User: The target is the translation elongation factor EFTu-like domain-containing protein of Rubroshorea leprosula, possibly just one domain: MPLVEWPCLFEVLDAVEIAPRDLKGPSRMPIIDKFKDMGTVVMGKVESGTMCEGDSLLVMPNKAQVKVLAIYCDEDKAIRAGPGENLQVKLSGIEEEDVLSGFVLCSVGKCFKL

The starting binder is a nanobody: EVQLVESGGGLVQPGGSLRLSCVGSGRIASRYRMGWYRQAPGQEPEFLARISVFGKINYADSVKGRFTISRDLAKSTVYLQMDYLKPEDTAVYYCNARSWYGSREAWGQGTQVTVSS

In silico complex, binder last:
Amino acid sequence: MPLVEWPCLFEVLDAVEIAPRDLKGPSRMPIIDKFKDMGTVVMGKVESGTMCEGDSLLVMPNKAQVKVLAIYCDEDKAIRAGPGENLQVKLSGIEEEDVLSGFVLCSVGKCFKL
Amino acid sequence: EVQLVESGGGLVQPGGSLRLSCVGSGRIASRYRMGWYRQAPGQEPEFLARISVFGKINYADSVKGRFTISRDLAKSTVYLQMDYLKPEDTAVYYCNARSWYGSREAWGQGTQVTVSS
């Protein structure tokens, strides 16, 4: 059950910039597998950041702009997922044949530190 | 298309062992939840074991300790090792693959296991 809600409490409190970079930092998930199942599905483990349903992300290195349609952590649908979670992620904006293992799903504008 | 083929069934004496194999098309064993079921004549199908996409294993109480599910992802194959077989284990054994949201499901044709003297 991957209810990784990175500390929204810190965002709610908002008294200090206490949200660590990893909580709101760049999302990064290397892709270990891909396949077509009513759209494009990619598999990987989140290395950093929080991935959320509805996010606009990039698939590197081909710089394809994609949207996260659904996230599944093993047997459970999730609205968000954080570091260490193994995911199957359904994407729009890219065809399965244009994704290779070793590509990286990451935050727009935050992919420069490869 | 998702396709599954079971093998390894046969006749075995009580107390014996068999290993069933289920070969899936493509990389189905790494992309789908895989499971084993059985059905004896005149009975409802019975869940035995499953292994999730990321490797979480569950067994039915009736077979826990005697049956072991495993997989070889490079061969897209799921196994059921069955030890200490009893006449009550006589059934057709089926391999199943299921998507994580349940919208796709595939079954093999089944393999007969008969445990008798």
């Amino acid at each position: 059950m991957p209810l990784v809600e990175w500390p929204c409490l810190f965002e709610v409190l908002d008294a200090v910039e206490i949200a660590p970079r990893d909580l709101k930092g760049p999302s990064r998930m290397p892709i270990i597998d891909k396949f077509k199942d009513m759209g494009t599905v990619v598999m990987g483990k989140v290395e950093s950041g929080t991935m959320c349903e509805g996010d606009s992300l990039l698939v590197m290195p081909n710089k394809a702009q994609v949207k996260v349609l659904a996230i599944y952590c093993d047997e459970d649908k999730a609205i968000r997922a954080g570091p260490g979670e193994n995911l199957q992620v359904k994407l729009s904006g890219i065809e399965e044949e244009d994704v290779l293992s070793g590509f990286v799903l990451c935050s727009v504008g935050k992919c420069f530190k490869l | 298309e998702v396709q599954l083929v079971e093998s390894g069934g046969g006749l075995v004496q009580p107390g014996g062992s068999l290993r069933l194999s289920c070969v899936g098309s493509g990389r189905i064993a790494s992309r789908y939840r895989m499971g084993w079921y059985r059905q004896a004549p005149g009975q409802e199908p019975e869940f035995l074991a499953r292994i999730s996409v990321f490797g979480k294993i569950n067994y039915a109480d009736s077979v826990k300790g005697r049956f072991t599910i495993s997989r070889d992802l490079a061969k897209s194959t799921v196994y059921l090792q069955m030890d200490y077989l009893k006449p009550e284990d006589t059934a057709v054994y089926y391999c199943n693959a299921r998507s994580w949201y349940g919208s796709r499901e595939a079954w093999g044709q089944g393999t007969q296991v008969t445990v008798s003297s």

Where does it sit?

Expert: Across several target strands and adjoining loops. In CDR1, Arg27 and Arg31 pair with target Asp33. CDR2 meets target Asp74 and Glu75, with its Phe54 against target Met43. CDR3 reaches target Asp37, Tyr72 and Gln88. Numbering runs sequentially along each chain, without an antibody scheme. All structures and binding effects here are computed, not measured.

User: Taking the best design so far as the parent, which way would p.Tyr101Ile move binding?

Expert: Upward, by prediction, so this candidate becomes the parent. Tyr101 hydrogen-bonds to target Asp37 and leans on Tyr72. Isoleucine leaves Asp37 and settles among target Val41, Tyr72, Gln88, Val89 and Lys90, bonding to Lys90 through its backbone. A nonpolar side chain seems to suit this strand surface.

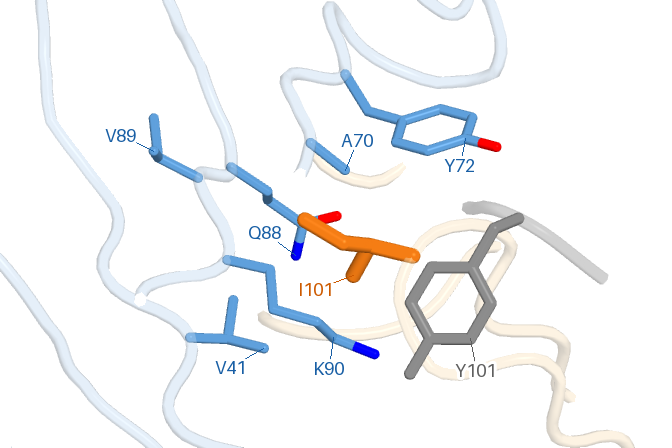
The p.Tyr101Ile replacement near target Val41, Tyr72 and Lys90, with the old binder overlaid on the new pose (old side chain gray, new orange, target blue). These views use one predicted model apiece and draw its polar contacts as dashes; the text follows the consensus of the predictions, so the two can differ.

User: If built, would p.Arg50Asn/p.Phe54Tyr beat the parent?

Expert: Probably not; it is predicted to fall short. In CDR2, Asn50 gives up the salt bridge to target Glu75. Tyr54 adds hydrogen bonds to the target backbone at Gly44 and Leu87 but leaves Gln88. Either replacement could be responsible.

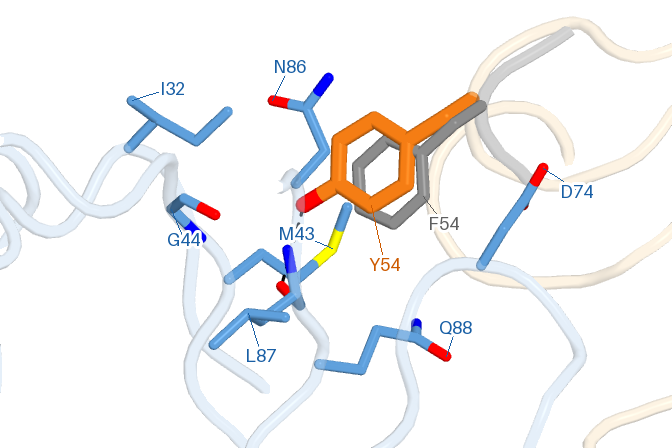
The p.Phe54Tyr replacement near target Met43, Gly44 and Leu87.

User: Would binding be better or worse after p.Val53Tyr/p.Gly102Trp?

Expert: Far worse, as modelled. The parent's Val53 rests against target Gln88, while Gly102 grazes target Asp37, Met38 and Lys90. Large rings may crowd these spots, but the candidate cannot be placed reliably enough to tell.

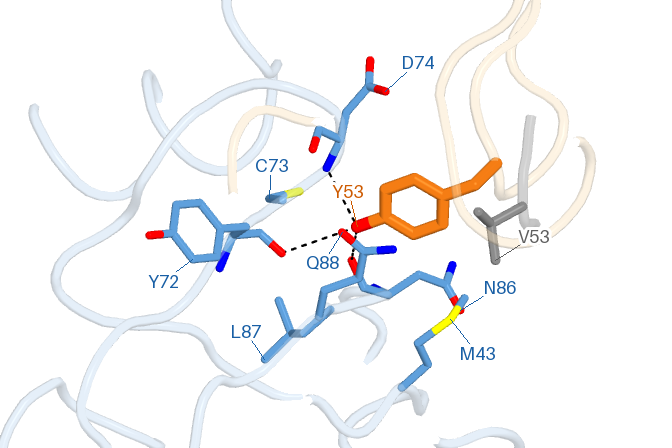
The p.Val53Tyr replacement near target Asp74 and Gln88.

User: I only have budget for improved binding. Does p.Ser30Ile/p.Arg50Lys/p.Arg104Lys qualify?

Expert: It doesn't; predicted binding is about flat, so the parent stays. Lys50 and Lys104 preserve the salt bridges to target Glu75 and Asp37, suggesting either positive side chain serves. Binder position 30 remains at the fringe.

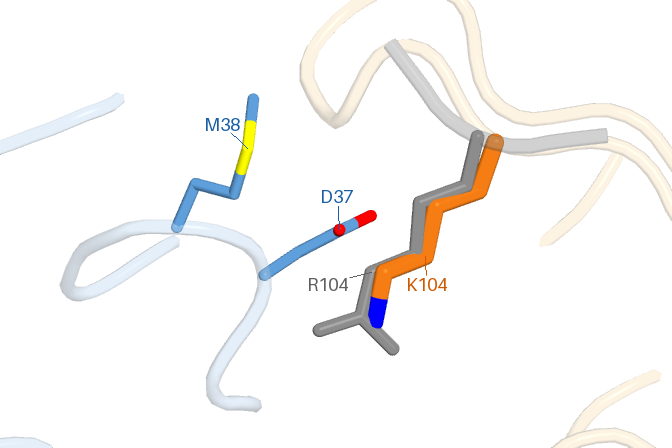
The p.Arg104Lys replacement near target Asp37 and Met38.

User: In what direction, if any, would p.Ser30Gln/p.Arg31Asn/p.Gly102Arg move binding?

Expert: Sharply downward in the prediction, with no dependable placement. Asn31 lacks the charge that pairs Arg31 with target Asp33, and the peripheral binder positions 30 and 102 both grow. Their effects cannot be separated.

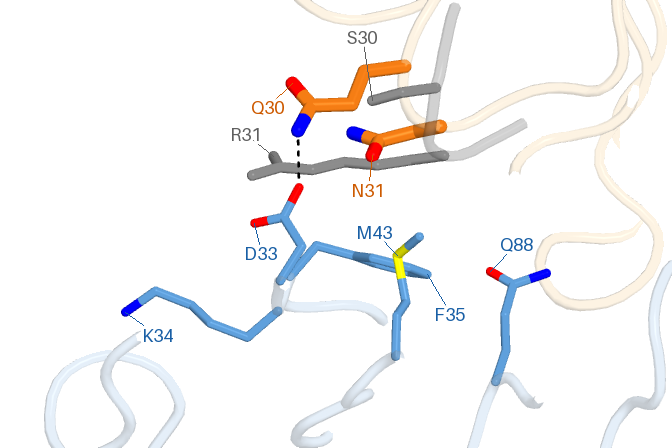
The p.Ser30Gln/p.Arg31Asn replacements near target Asp33 and Phe35.

User: Would p.Tyr32Asn/p.Val53Leu outdo the parent?

Expert: Probably not; it is expected to fall far short. The parent's Tyr32 hydrogen-bonds to target Asp37. Asparagine may not reach that far, and leucine may fit poorly beside target Gln88, but the modelled complex is too uncertain to show either.

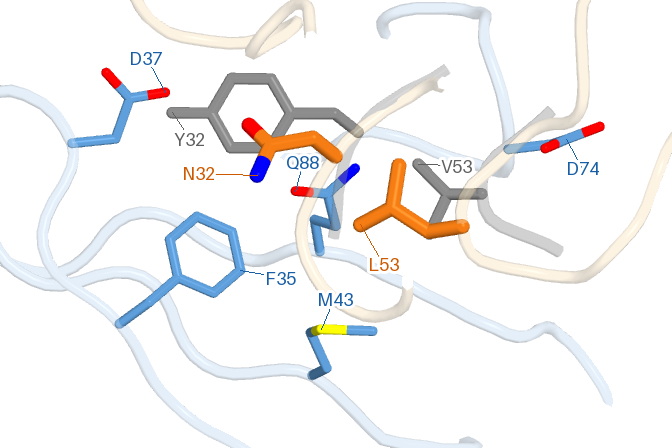
The p.Tyr32Asn/p.Val53Leu replacements near target Asp37, Asp74 and Gln88.

User: Better or worse after p.Tyr32Lys/p.Trp100Arg?

Expert: Worse, the prediction says. Lys32 loses the hydrogen bond to target Asp37. Arg100 lies against target Tyr72 and Glu75 as tryptophan does, adding a bond to Glu75's backbone. However, binder Val53 and Ile101 lose their backbone bonds, suggesting a looser overall fit.

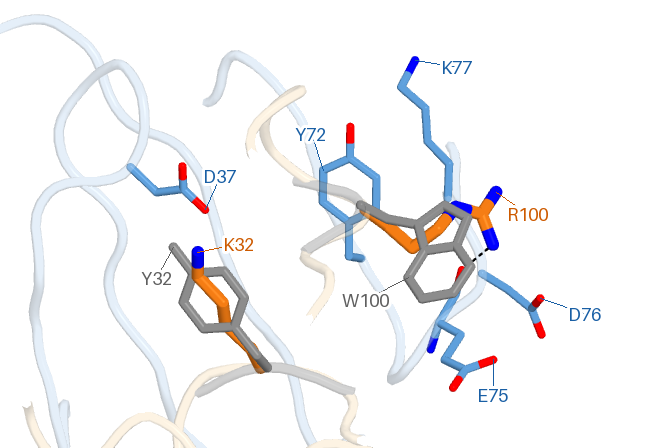
The p.Tyr32Lys/p.Trp100Arg replacements near target Asp37, Tyr72 and Glu75.

User: Does p.Phe54Tyr/p.Ile101Val earn a place in my budget?

Expert: It doesn't; computed binding goes down. The shorter Val101 loses target Gln88 and Val89, along with the backbone bond to Lys90. Tyr54 again trades packing against target Gln88 for a bond to Leu87's backbone. Reduced packing at either position may be the cost.

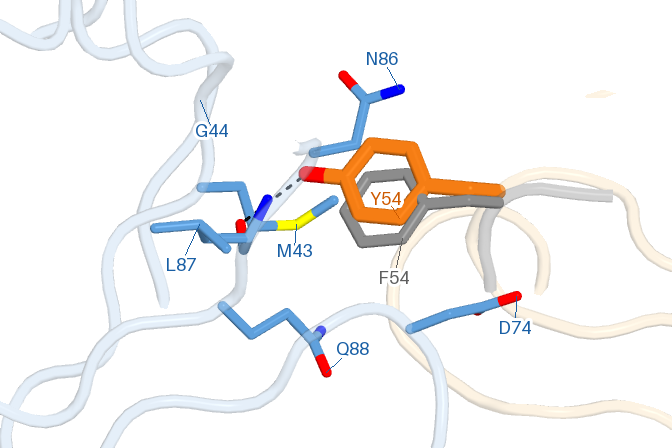
The p.Phe54Tyr replacement near target Met43, Leu87 and Gln88.

User: Which way would p.Phe54His move binding?

Expert: Downward, as computed. His54 keeps target Asp74 and Asn86 but loses Met43, Leu87 and Gln88, and binder Val53 and Ile101 lose backbone bonds. In this parent, the smaller, more polar ring appears to cover the patch less well.

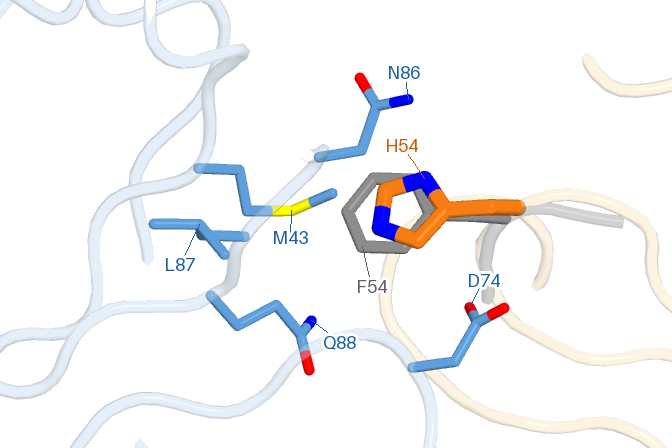
The p.Phe54His replacement near target Met43, Asp74 and Asn86.

User: Assuming p.Arg31Asp/p.Phe54Leu/p.Ser99Asp were built, would it beat the parent?

Expert: Probably not; predicted binding is much weaker, and no trustworthy arrangement emerges. The parent's Arg31 pairs with target Asp33, and Ser99 hydrogen-bonds to target Asp37, so both new aspartates plausibly face repulsion. Leu54 also removes the ring beside target Met43.

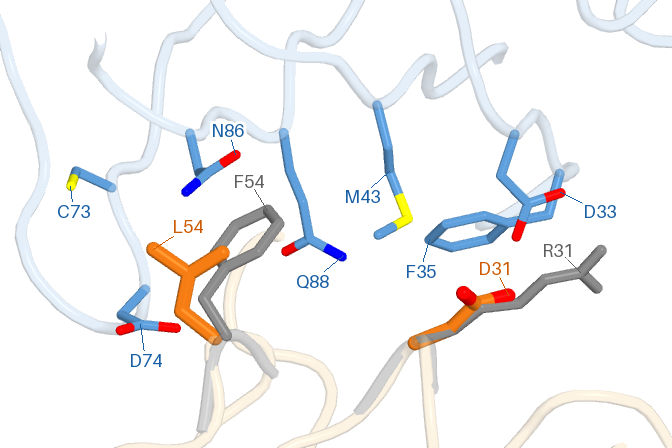
The p.Arg31Asp/p.Phe54Leu replacements, overlaid on the parent's pose, near target Asp33, Met43 and Asp74.

User: Would it bind better or worse after p.Ile28Val/p.Trp100Tyr?

Expert: Better, by prediction, and both replacements carry forward. Binder position 28 has no lasting target contact either way, and Tyr100 meets target Tyr72 and Glu75 just as tryptophan does. Ser52 picks up target Glu75, while Phe54 leaves target Gln88. These contacts don't clearly explain the gain.

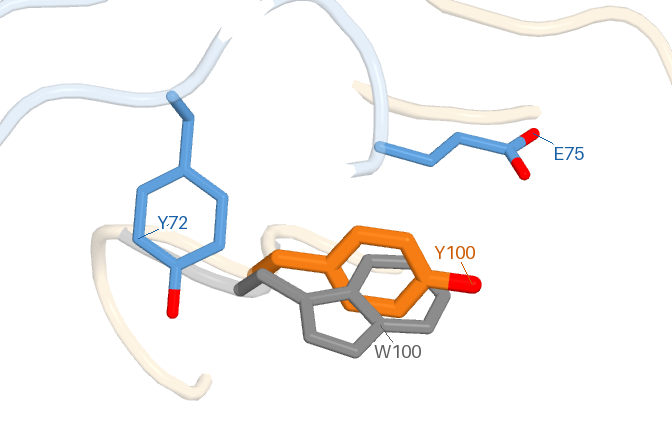
The p.Trp100Tyr replacement near target Tyr72 and Glu75.

User: Does p.Arg50Tyr/p.Gly102Tyr qualify for my budget?

Expert: It doesn't; modelled binding drops steeply. Tyr102 gains packing and hydrogen bonds at target Asp37 and Met38, but Tyr50 touches target Glu75 without arginine's salt bridge. Binder Val53 and Phe54 also lose their backbone bonds to target Asp74, so the new CDR3 contacts may come at CDR2's expense.

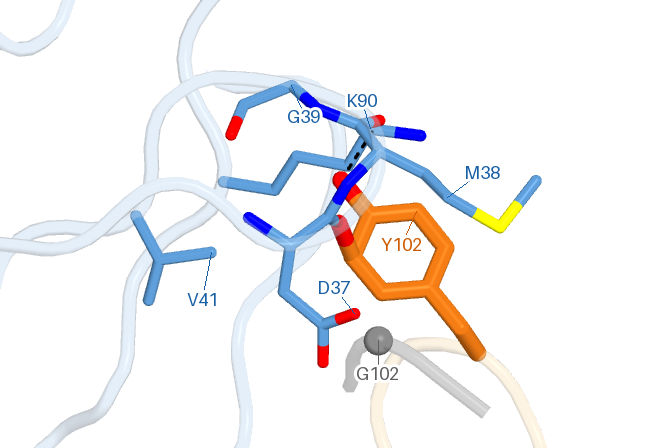
The p.Gly102Tyr replacement near target Asp37, Met38 and Lys90.

User: Where would p.Ser52Thr/p.Ile101Phe/p.Gly102Ser move binding?

Expert: Upward, as predicted, making this the parent. Thr52 keeps the hydrogen bond to target Asp74 and adds packing there. Phe101 covers the same patch as isoleucine, without the backbone bond to target Lys90. Ser102 bonds to target Asp37, which binder Arg104 releases, and Tyr100 gains bonds to target Tyr72 and Asp74. No single replacement can take the credit.

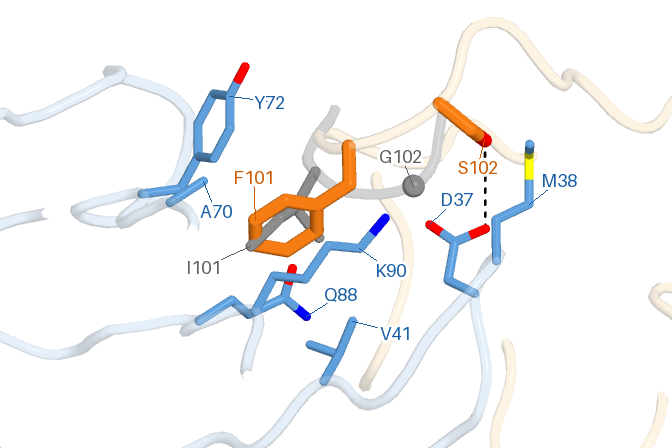
The p.Ile101Phe/p.Gly102Ser replacements near target Asp37, Val41 and Tyr72.

User: If built, would p.Arg33Lys/p.Phe101Ala/p.Arg104Tyr beat that parent?

Expert: Probably not; they are predicted to be about even, so the parent stays. Ala101 gives up the ring's packing, making only a backbone bond to target Lys90, and Tyr104 leaves target Met38. Binder Lys33 gains a salt bridge to target Glu75, which may compensate.

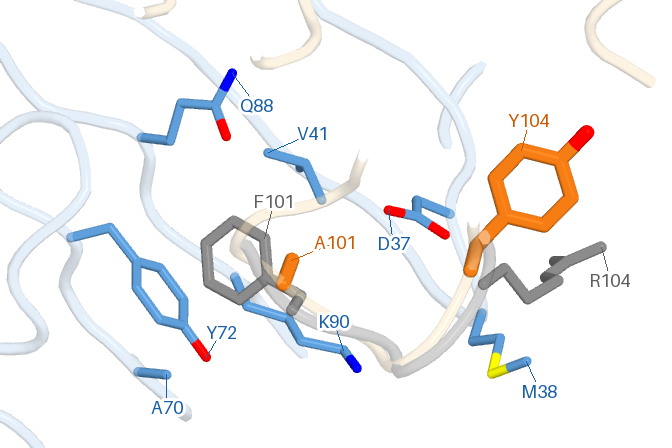
The p.Phe101Ala/p.Arg104Tyr replacements near target Met38, Val41 and Lys90.

User: Better or worse after p.Arg31Gln/p.Phe54Asn?

Expert: Neither; expected binding is similar, and the parent stands. Gln31 turns the salt bridge to target Asp33 into a hydrogen bond and keeps arginine's other contacts. Asn54 loses target Met43 and Leu87 but holds Asp74 and bonds to Asn86's backbone. Polar contacts may be standing in for packing.

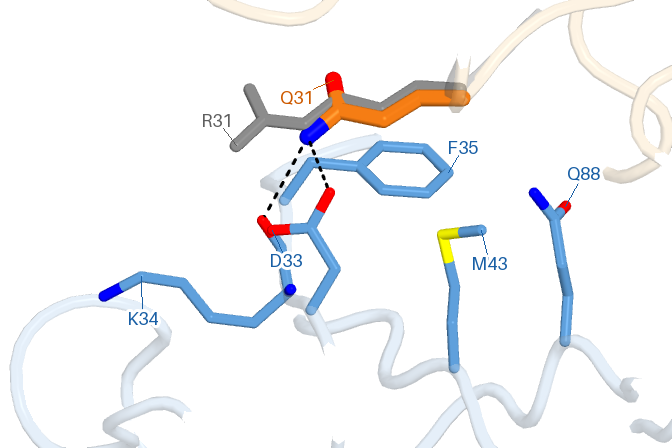
The p.Arg31Gln replacement near target Asp33, Lys34 and Phe35.

User: Is p.Arg31Lys/p.Arg33Lys/p.Phe54Thr worth my budget?

Expert: No; predicted binding falls a long way. Despite its charge, Lys31 loses the bonds to target Asp33 and Lys34. Thr54 contacts only target Asp74, and neighbouring Val53 loses its hold. Binder Lys33 finds no steady partner this time.

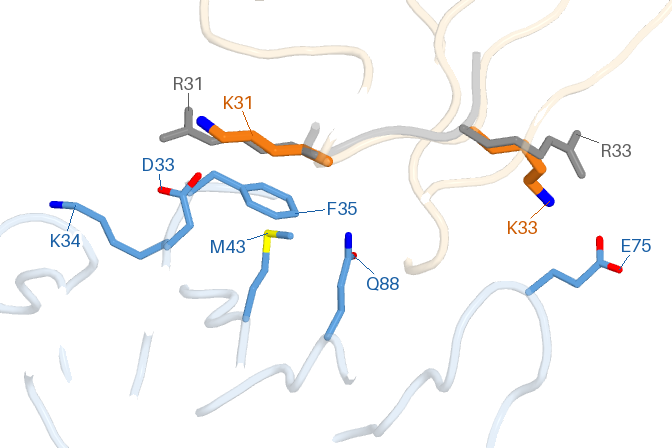
The p.Arg31Lys/p.Arg33Lys replacements near target Asp33, Phe35 and Glu75.

User: In what direction would p.Val53Ala move binding?

Expert: Downward, in the prediction. Alanine loses valine's packing against target Gln88 and its backbone bond to target Asp74, although binder Arg33 gains a salt bridge to target Glu75. Valine's compact branch probably helps seat CDR2.

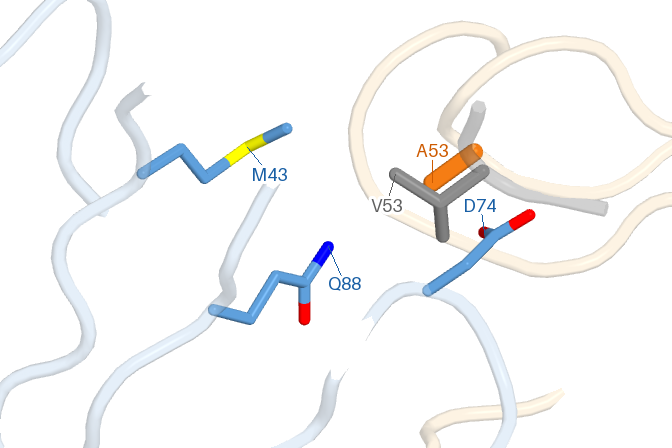
The p.Val53Ala replacement near target Met43, Asp74 and Gln88.

User: Which design is best overall?

Expert: The one carrying p.Ile28Val/p.Ser52Thr/p.Trp100Tyr/p.Tyr101Phe/p.Gly102Ser relative to the start. It is predicted to bind far better than the starting nanobody, with a confidently modelled interface.

Its sequence is: EVQLVESGGGLVQPGGSLRLSCVGSGRVASRYRMGWYRQAPGQEPEFLARITVFGKINYADSVKGRFTISRDLAKSTVYLQMDYLKPEDTAVYYCNARSYFSSREAWGQGTQVTVSS

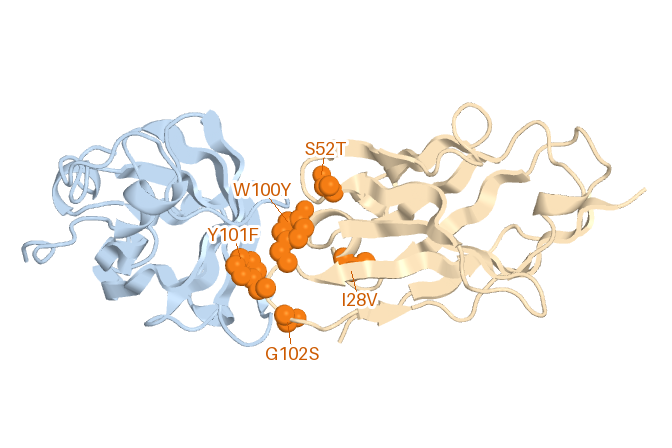
The whole final complex, with the target pale blue, the binder pale orange and side chains that differ from the start as orange spheres.

User: What does this target want from a binder?

Expert: In CDR3, the predictions favor nonpolar isoleucine or phenylalanine at 101, against target Val41, Ala70, Tyr72 and Gln88 through Lys90, though alanine holds level in one combination. Around it, they favor the hydroxyl groups of Ser99, Tyr100 and Ser102, facing target Asp37 and Asp74.

In CDR2, they favor a positive residue at 50 for target Glu75, serine or threonine at 52 for target Asp74, and valine at 53. Phenylalanine suits 54, but asparagine is tolerated alongside Gln31, so a ring is not essential. In CDR1, they favor arginine or glutamine at 31, reaching both target Asp33 and the Lys34 backbone; charge alone seems insufficient.

The clearest things to avoid are alanine at binder position 53 and histidine at 54, each unfavorable alone. On evidence from combined replacements only, the predictions also discourage bulky residues at 53 or 102, tyrosine at 54, an uncharged residue at 50, replacing Tyr32, and acidic side chains facing target Asp33 or Asp37.